The starting design was a 112-residue nanobody set against a DUF397 domain-containing protein from Amycolatopsis. Its three CDR loops and part of its framework lay across two helical stretches of the target, a loop and neighbouring strands. None of the binders described here was made or assayed, and all structures and outcomes are computed.

The target sequence, possibly one domain of the protein, was: MTTSPPRFADHEFRKAARSEPKQNCVRVARRDGWVEVRDDKLQGRPEYATRALRLTEADFDDYQMAVREGRQQVGHSLETVRRDSDGMYVFRHRDVPSIELEFTFDEVNAFLDGVVKGEFDLSAYAAA

The starting nanobody was: EVQLVESGGGLVQAGGSLRLSCVASGINVRLEFLAWYRQPPGNERDWVATIFNDYINYADSVKGRFTVSRDNAKNTLYLQMNSLEPEDTATYYCWDRFLNIWGQGTLVTVSS

This is the structural model for those sequences.
Amino acid sequence: MTTSPPRFADHEFRKAARSEPKQNCVRVARRDGWVEVRDDKLQGRPEYATRALRLTEADFDDYQMAVREGRQQVGHSLETVRRDSDGMYVFRHRDVPSIELEFTFDEVNAFLDGVVKGEFDLSAYAAA
Amino acid sequence: EVQLVESGGGLVQAGGSLRLSCVASGINVRLEFLAWYRQPPGNERDWVATIFNDYINYADSVKGRFTVSRDNAKNTLYLQMNSLEPEDTATYYCWDRFLNIWGQGTLVTVSS
């Protein structure tokens, strides 16, 4: 694993297959021991790259395993918090809480569907 | 205003069966990420089963004996428990991952 995240090209970001082609979604790239999570709603804006969550592949895969095994969050870097006022879901990195991404229920539903189906596993990126 | 209410617990002999229900209000079980947990007396809550969309997963200790399902028309999650063993004695809870909300629990006691 490198000591710093690589710079990901736009084509390296994947979305869940359940997302419709024009639907905004959670975008995930992974390579060289790092994962970057972006918000499709920010495409075409400077914030698309600067408001991004970055975590190690190990931490991301621990999160994915916890989801698949029905475990509650246990010390994972990636956190989600539902905001009662509008029902949005806020994604943030535990250690860098100043960067937050906001997603709708439908966006999170599609993302988690991709997680349980292995669509964000390392092997899915190697096949591309 | 969101509630999860478990029922169907009781006393059963080893080798017996029970079906637990978790009736939801304020949410749609078809769209939710739901799980069953259990808490044996004097122990921590243990994961039992998960259902989300078409995805279903079970703890190793219950595979082949327990089946999770839902009835969208009744907005209800079920846990069918077969071949019960004394080690299955616990309070059973349903849990919604999206809202992080638990039901009150239903007690299952399996006698030998």

Residues are numbered sequentially along each chain, without an antibody numbering scheme. The binder's F33, F52 and F98 gathered around the target's L112, with F33 also reaching V67 and V116, and F98 reaching Y89, F105 and V108. Nearby, the binder's Y55 and N57 hydrogen-bonded to the backbone of target R68, Y37 to that of G70, and R97 to that of R71. Each step modified the current lead, initially this design. Mutations always refer to the binder.

The first step, T50N/Y55F in CDR2, ranked far worse. T50 had only grazed the target's E69 and G70, whereas Y55 had rested against R68 and V116 and hydrogen-bonded to the R68 backbone. Phenylalanine keeps the ring but lacks the hydroxyl, a possible cost, although the mutant could not be placed reliably and neither change was isolated.

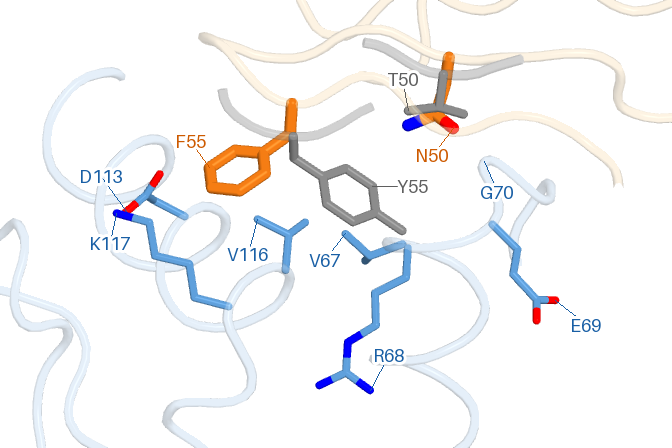
Y55F and T50N near target V67 to G70 and V116, with old side chains in gray, new ones in orange and target residues in blue. These views use one predicted model apiece and draw its polar contacts as dashes; the description keeps to bonds found in a majority of the models.

F33L, in CDR1, was expected to reduce affinity. The phenylalanine had spanned the target's V67, L112 and V116, while leucine only brushed V67 and L112. Binder R97 also lost its hydrogen bond to target R71. Despite small gains elsewhere, the shorter side chain seemed unable to cover this hydrophobic patch.

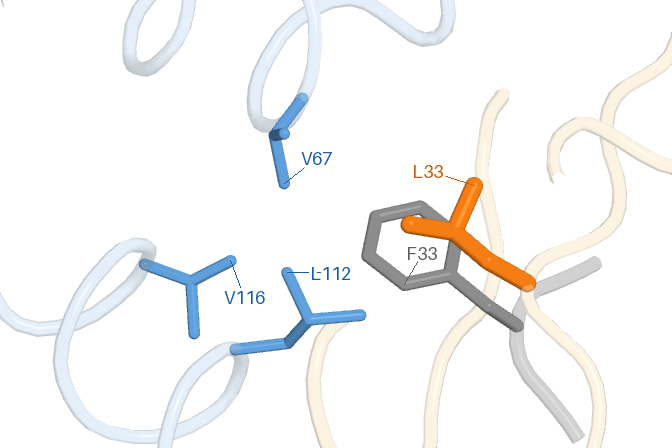
F33L beside target V67, L112 and V116.

Y55N/F98L ranked far below the lead. It removed two aromatic rings, one from the target's R68 and V116 and the other, in CDR3, from the surface formed by Y89, F105, V108 and L112. No dependable binding mode emerged, so the loss could not be divided between them.

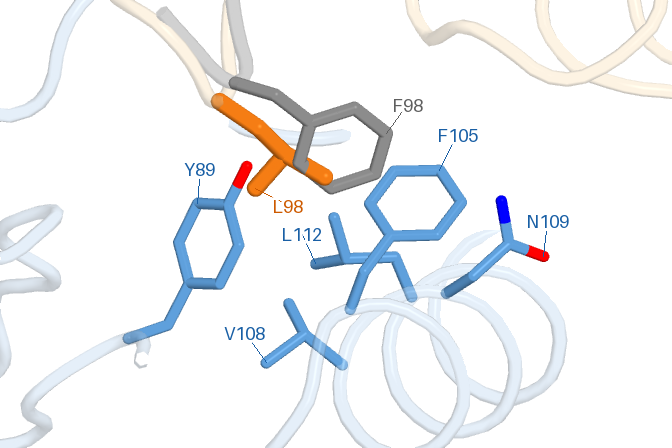
F98L with target Y89, F105, V108 and L112.

With F98W, predicted affinity fell. Tryptophan kept contact with the target's Y89, V108 and L112 but gave up F105, and binder R97 lost its bond to the R71 backbone. A new salt bridge from binder D54 to target K117 did not compensate. The larger ring probably fitted the site less well.

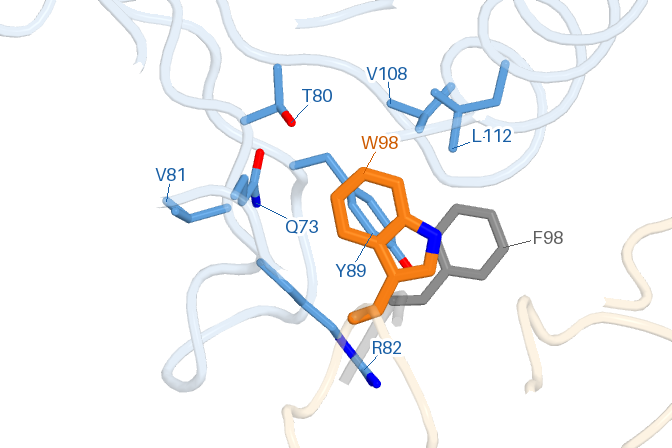
F98W among target T80, Y89, V108 and L112.

The next step, F52V/R97H, ranked much worse. F52 in CDR2 had covered the target's N109, L112, D113 and V116, and R97 in CDR3 had touched V67 while bonding to the R71 backbone. Both replacements had less reach, but the modelled complex was too uncertain to show which mattered.

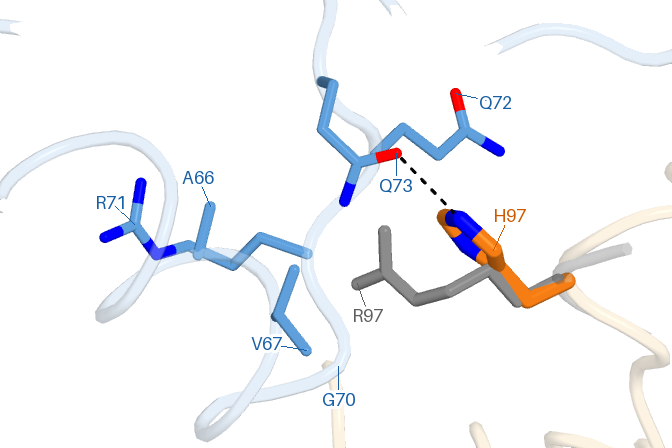
R97H near target V67, G70 and R71.

R97N/L99V was also expected to weaken binding. Asparagine lost arginine's contact with target V67 and its hydrogen bond, barely reaching R71. Valine still lay against target R82, as leucine had. The visible loss was at position 97, though a cost from the smaller residue at 99 could not be excluded.

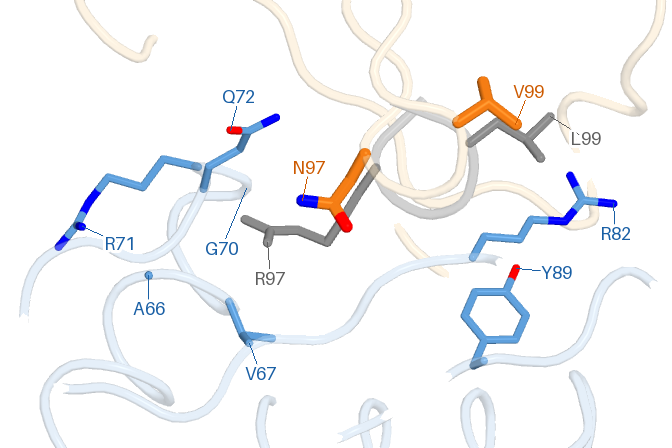
R97N and L99V with target V67, R71 and R82.

F33L/N57D ranked worse than the lead. Leucine again withdrew from the hydrophobic patch, just skimming target V67, and aspartate in CDR2 lost the bond to the R68 backbone. An aspartate side chain cannot donate a hydrogen bond to a carbonyl as asparagine can, which may explain that loss. Since F33L had been unfavourable alone, the share due to N57D remained unclear.

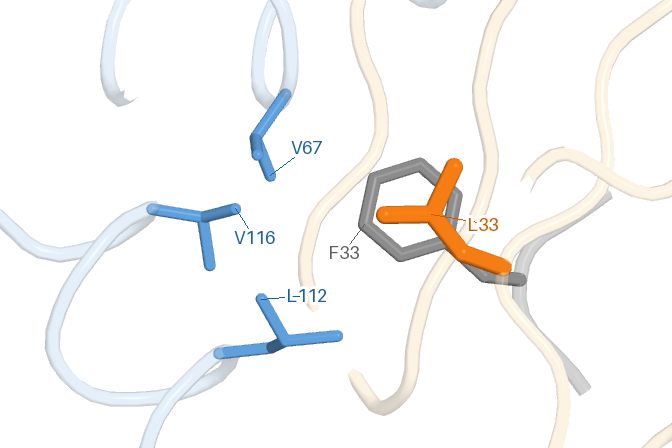
F33L facing target V67, L112 and V116.

For N57R alone, the expectation was reduced affinity. The hydrogen bond to the target's R68 backbone gave way to a glancing contact, and binder F33 slipped off target L112. Arginine can donate hydrogen bonds, but the compact amide apparently offered one at a more suitable distance.

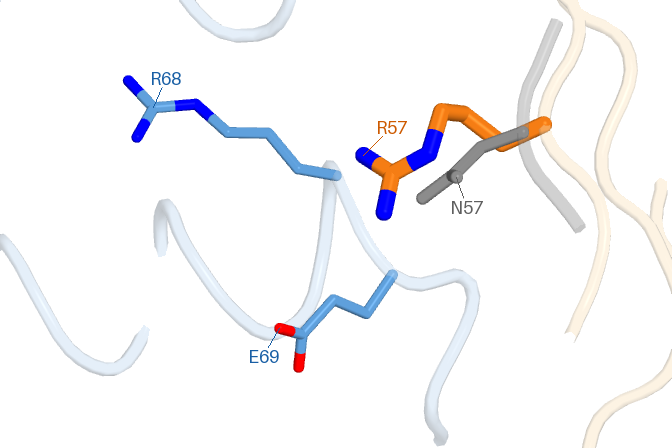
N57R next to target R68 and E69.

Y55E/W95R fell far down the ranking. Charged side chains replaced the tyrosine lying on target R68 and V116 and the CDR3 tryptophan lying on Q72. Glutamate might have paired with R68, but no credible complex was obtained. The loss of either flat ring could have contributed.

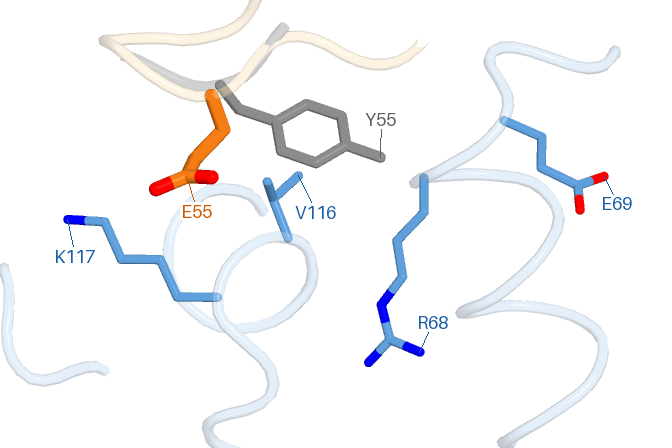
Y55E near target R68, V116 and K117.

L99Y was expected to enhance affinity and became the current lead. Tyrosine lay against the target's strand residue R82, as leucine had, while binder F98 gained contact with target N109 and F33 lost contact with L112. An aromatic face can stack against arginine's flat, charged end, a plausible advantage, although position 99 acquired no new partner.

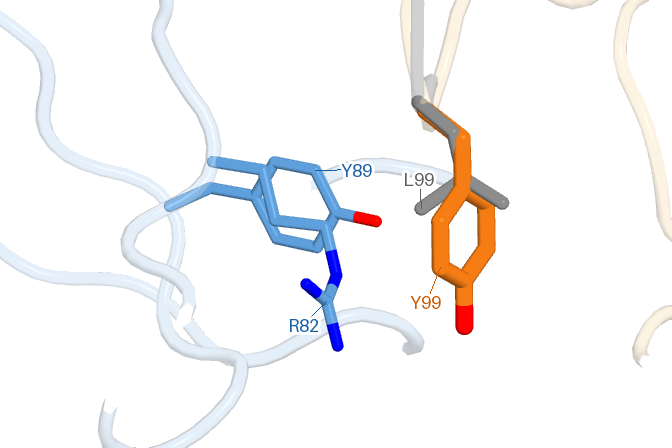
L99Y beside target R82 and Y89.

L31K/E32N in CDR1 ranked better and was carried forward alongside L99Y. Lysine gave up leucine's contact with target F105 but kept a backbone hydrogen bond to N109, already present in the lead. Asparagine at 32 only grazed F105, like the glutamate before it, and binder F33 lost target V116. These contacts did not explain the gain. The pair made the loop more positive, which might suit this rather acidic target, but neither mutation was tried alone.

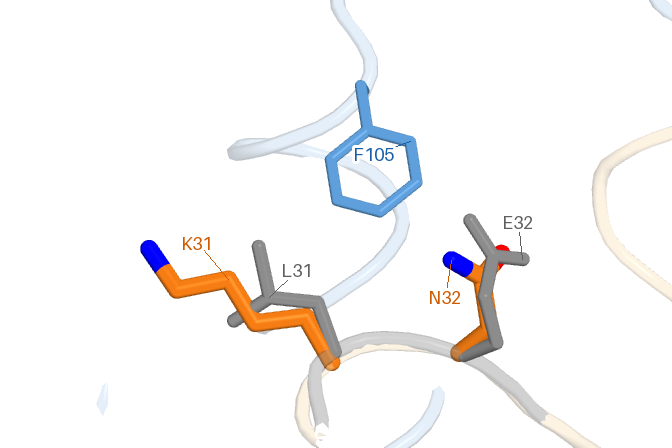
L31K and E32N near target F105.

A large drop in predicted affinity followed R97Q/F98V. Glutamine lost the bond to target R71 and barely met V67 and G70. In the lead, F98 had formed a backbone hydrogen bond to Y89 and contacted Y89, F105, V108, N109 and L112, whereas valine retained only the packing against Y89. Both sites lost interactions, and binder F33's return to L112 and V116 did not offset them.

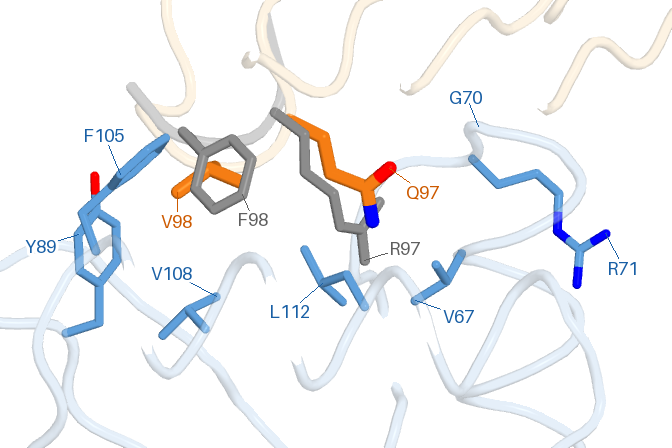
F98V and R97Q with target V67, R71, Y89, F105 and L112.

F52N ranked far worse on its own. The ring had lain along the target helix over N109, L112, D113 and V116, all of which asparagine scarcely reached. Hydrogen bonds from binder K31 to target N109 and from binder Y55 to target R68 disappeared too. This suggested that F52 both covered nonpolar surface and held neighbouring contacts in register.

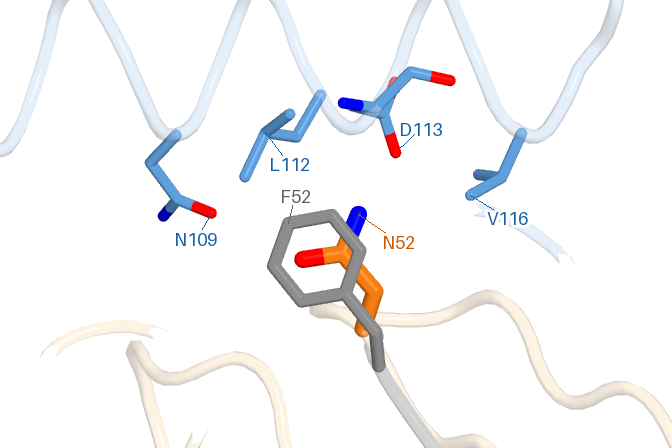
F52N over target N109, L112, D113 and V116.

N53R/R97W was expected to enhance affinity, and the pair joined the current lead. In CDR2, N53 had hydrogen-bonded to target D113. Arginine formed a salt bridge there, added a hydrogen bond to N109 and lay against R18, despite their like charges. Tryptophan at 97 traded V67 and the R71 backbone bond for contact with the target's T80, V108 and L112, and binder F33 regained L112. Charge pairing and added hydrophobic burial were both plausible benefits, but their contributions were not separated.

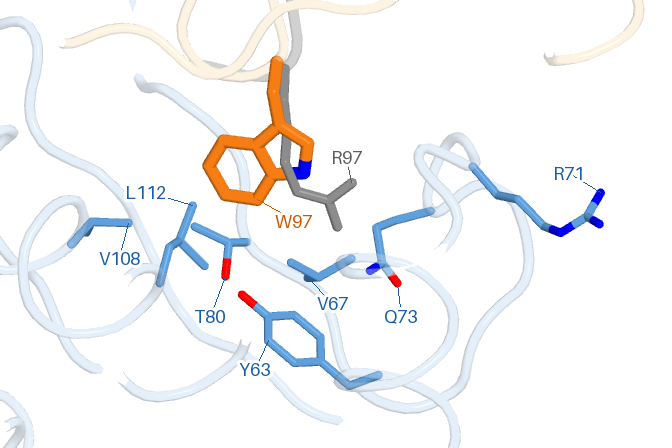
R97W among target V67, R71, T80, V108 and L112.

F33E/Y99N ranked below this new lead. Glutamate kept contact with target V67 but lost L112, and it placed a charge beside a nonpolar patch. Asparagine at 99 hydrogen-bonded to target R82 in place of the tyrosine's packing. Either lost ring may have been responsible, and the new bond was not enough to rescue the pair.

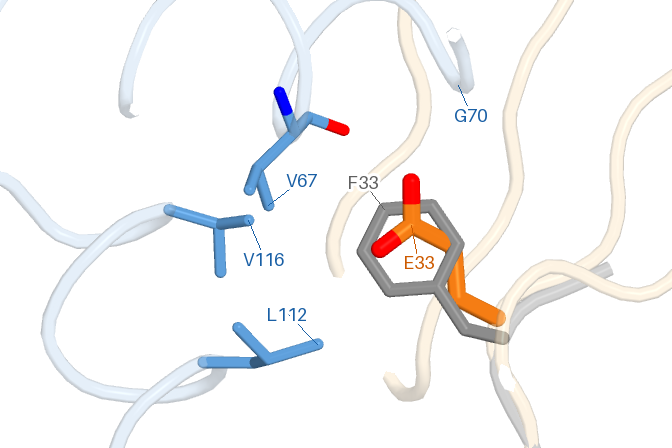
F33E with target V67, L112 and V116.

F33M/F98I was expected to reduce affinity sharply. Methionine touched target V67 but not L112, while isoleucine kept Y89, F105 and L112 but lost V108, N109 and the backbone bond to Y89. Binder N57 also lost its bond to target R68. Both replacements were hydrophobic, suggesting that shape mattered as well as nonpolar character.

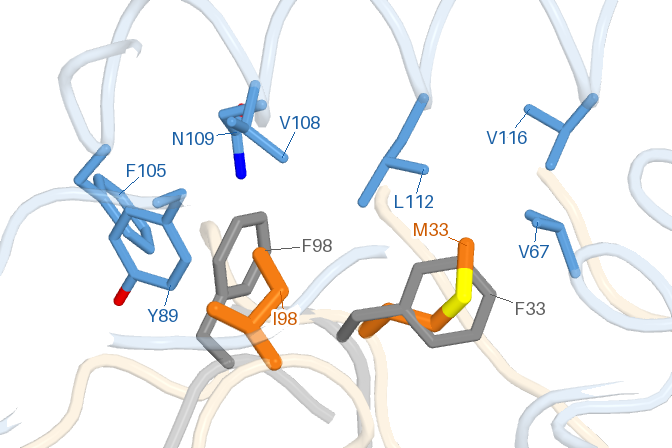
F98I and F33M with target V67, Y89, F105, V108 and L112.

F98L, introduced alone, ranked worse. Leucine preserved the backbone bond to target Y89 and met the same residues as phenylalanine, so its own contacts offered no clear explanation. Around it the interface shifted: binder W97 left target V108 and bonded to the R71 backbone, and contact with F105 was lost by binder N32 and gained by Y99. A flat ring may simply have filled the site more closely.

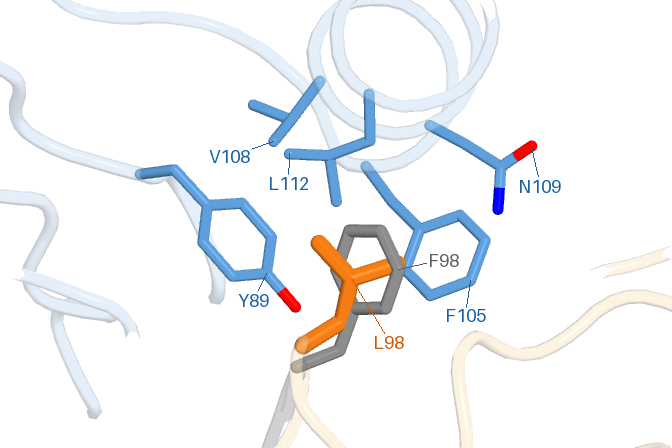
F98L among target Y89, F105, V108, N109 and L112.

The best design overall carried L31K/E32N/N53R/R97W/L99Y. It ranked far better than the start, and its interface was predicted with confidence.

Its sequence was: EVQLVESGGGLVQAGGSLRLSCVASGINVRKNFLAWYRQPPGNERDWVATIFRDYINYADSVKGRFTVSRDNAKNTLYLQMNSLEPEDTATYYCWDWFYNIWGQGTLVTVSS

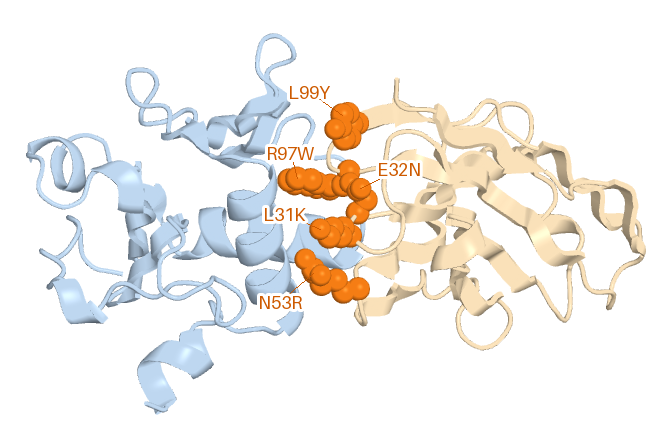
The final complex, with the target in pale blue, the binder in pale orange and side chains that differ from the start as orange spheres.

Taken together, the predictions favoured aromatic cover of the target's hydrophobic surface around L112, extending to V67, Y89, F105, V108 and V116. Phenylalanine was preferred at binder positions 33, 52 and 98. Leucine at 33 and asparagine at 52 each ranked worse alone, as did both leucine and tryptophan at 98. Tyrosine at 99 was favoured over leucine against target R82. Tryptophan at 97, reaching the same hydrophobic surface, and arginine at 53, pairing with target D113, were supported only as a pair, as were K31 and N32.

At the edge of that surface, the predictions favoured retaining the hydrogen bonds from binder N57 and Y55 to the target's R68 backbone, though Y55 was only ever changed in combination. Binder Y37, W47, W95 and N100 lined the target's stretch from E69 to Q72 in the final model, but none was varied alone. The changes to avoid, on these predictions, were shrinking the central phenylalanines or making them polar, enlarging the ring at 98, and replacing the short amide at 57 with a long, charged side chain.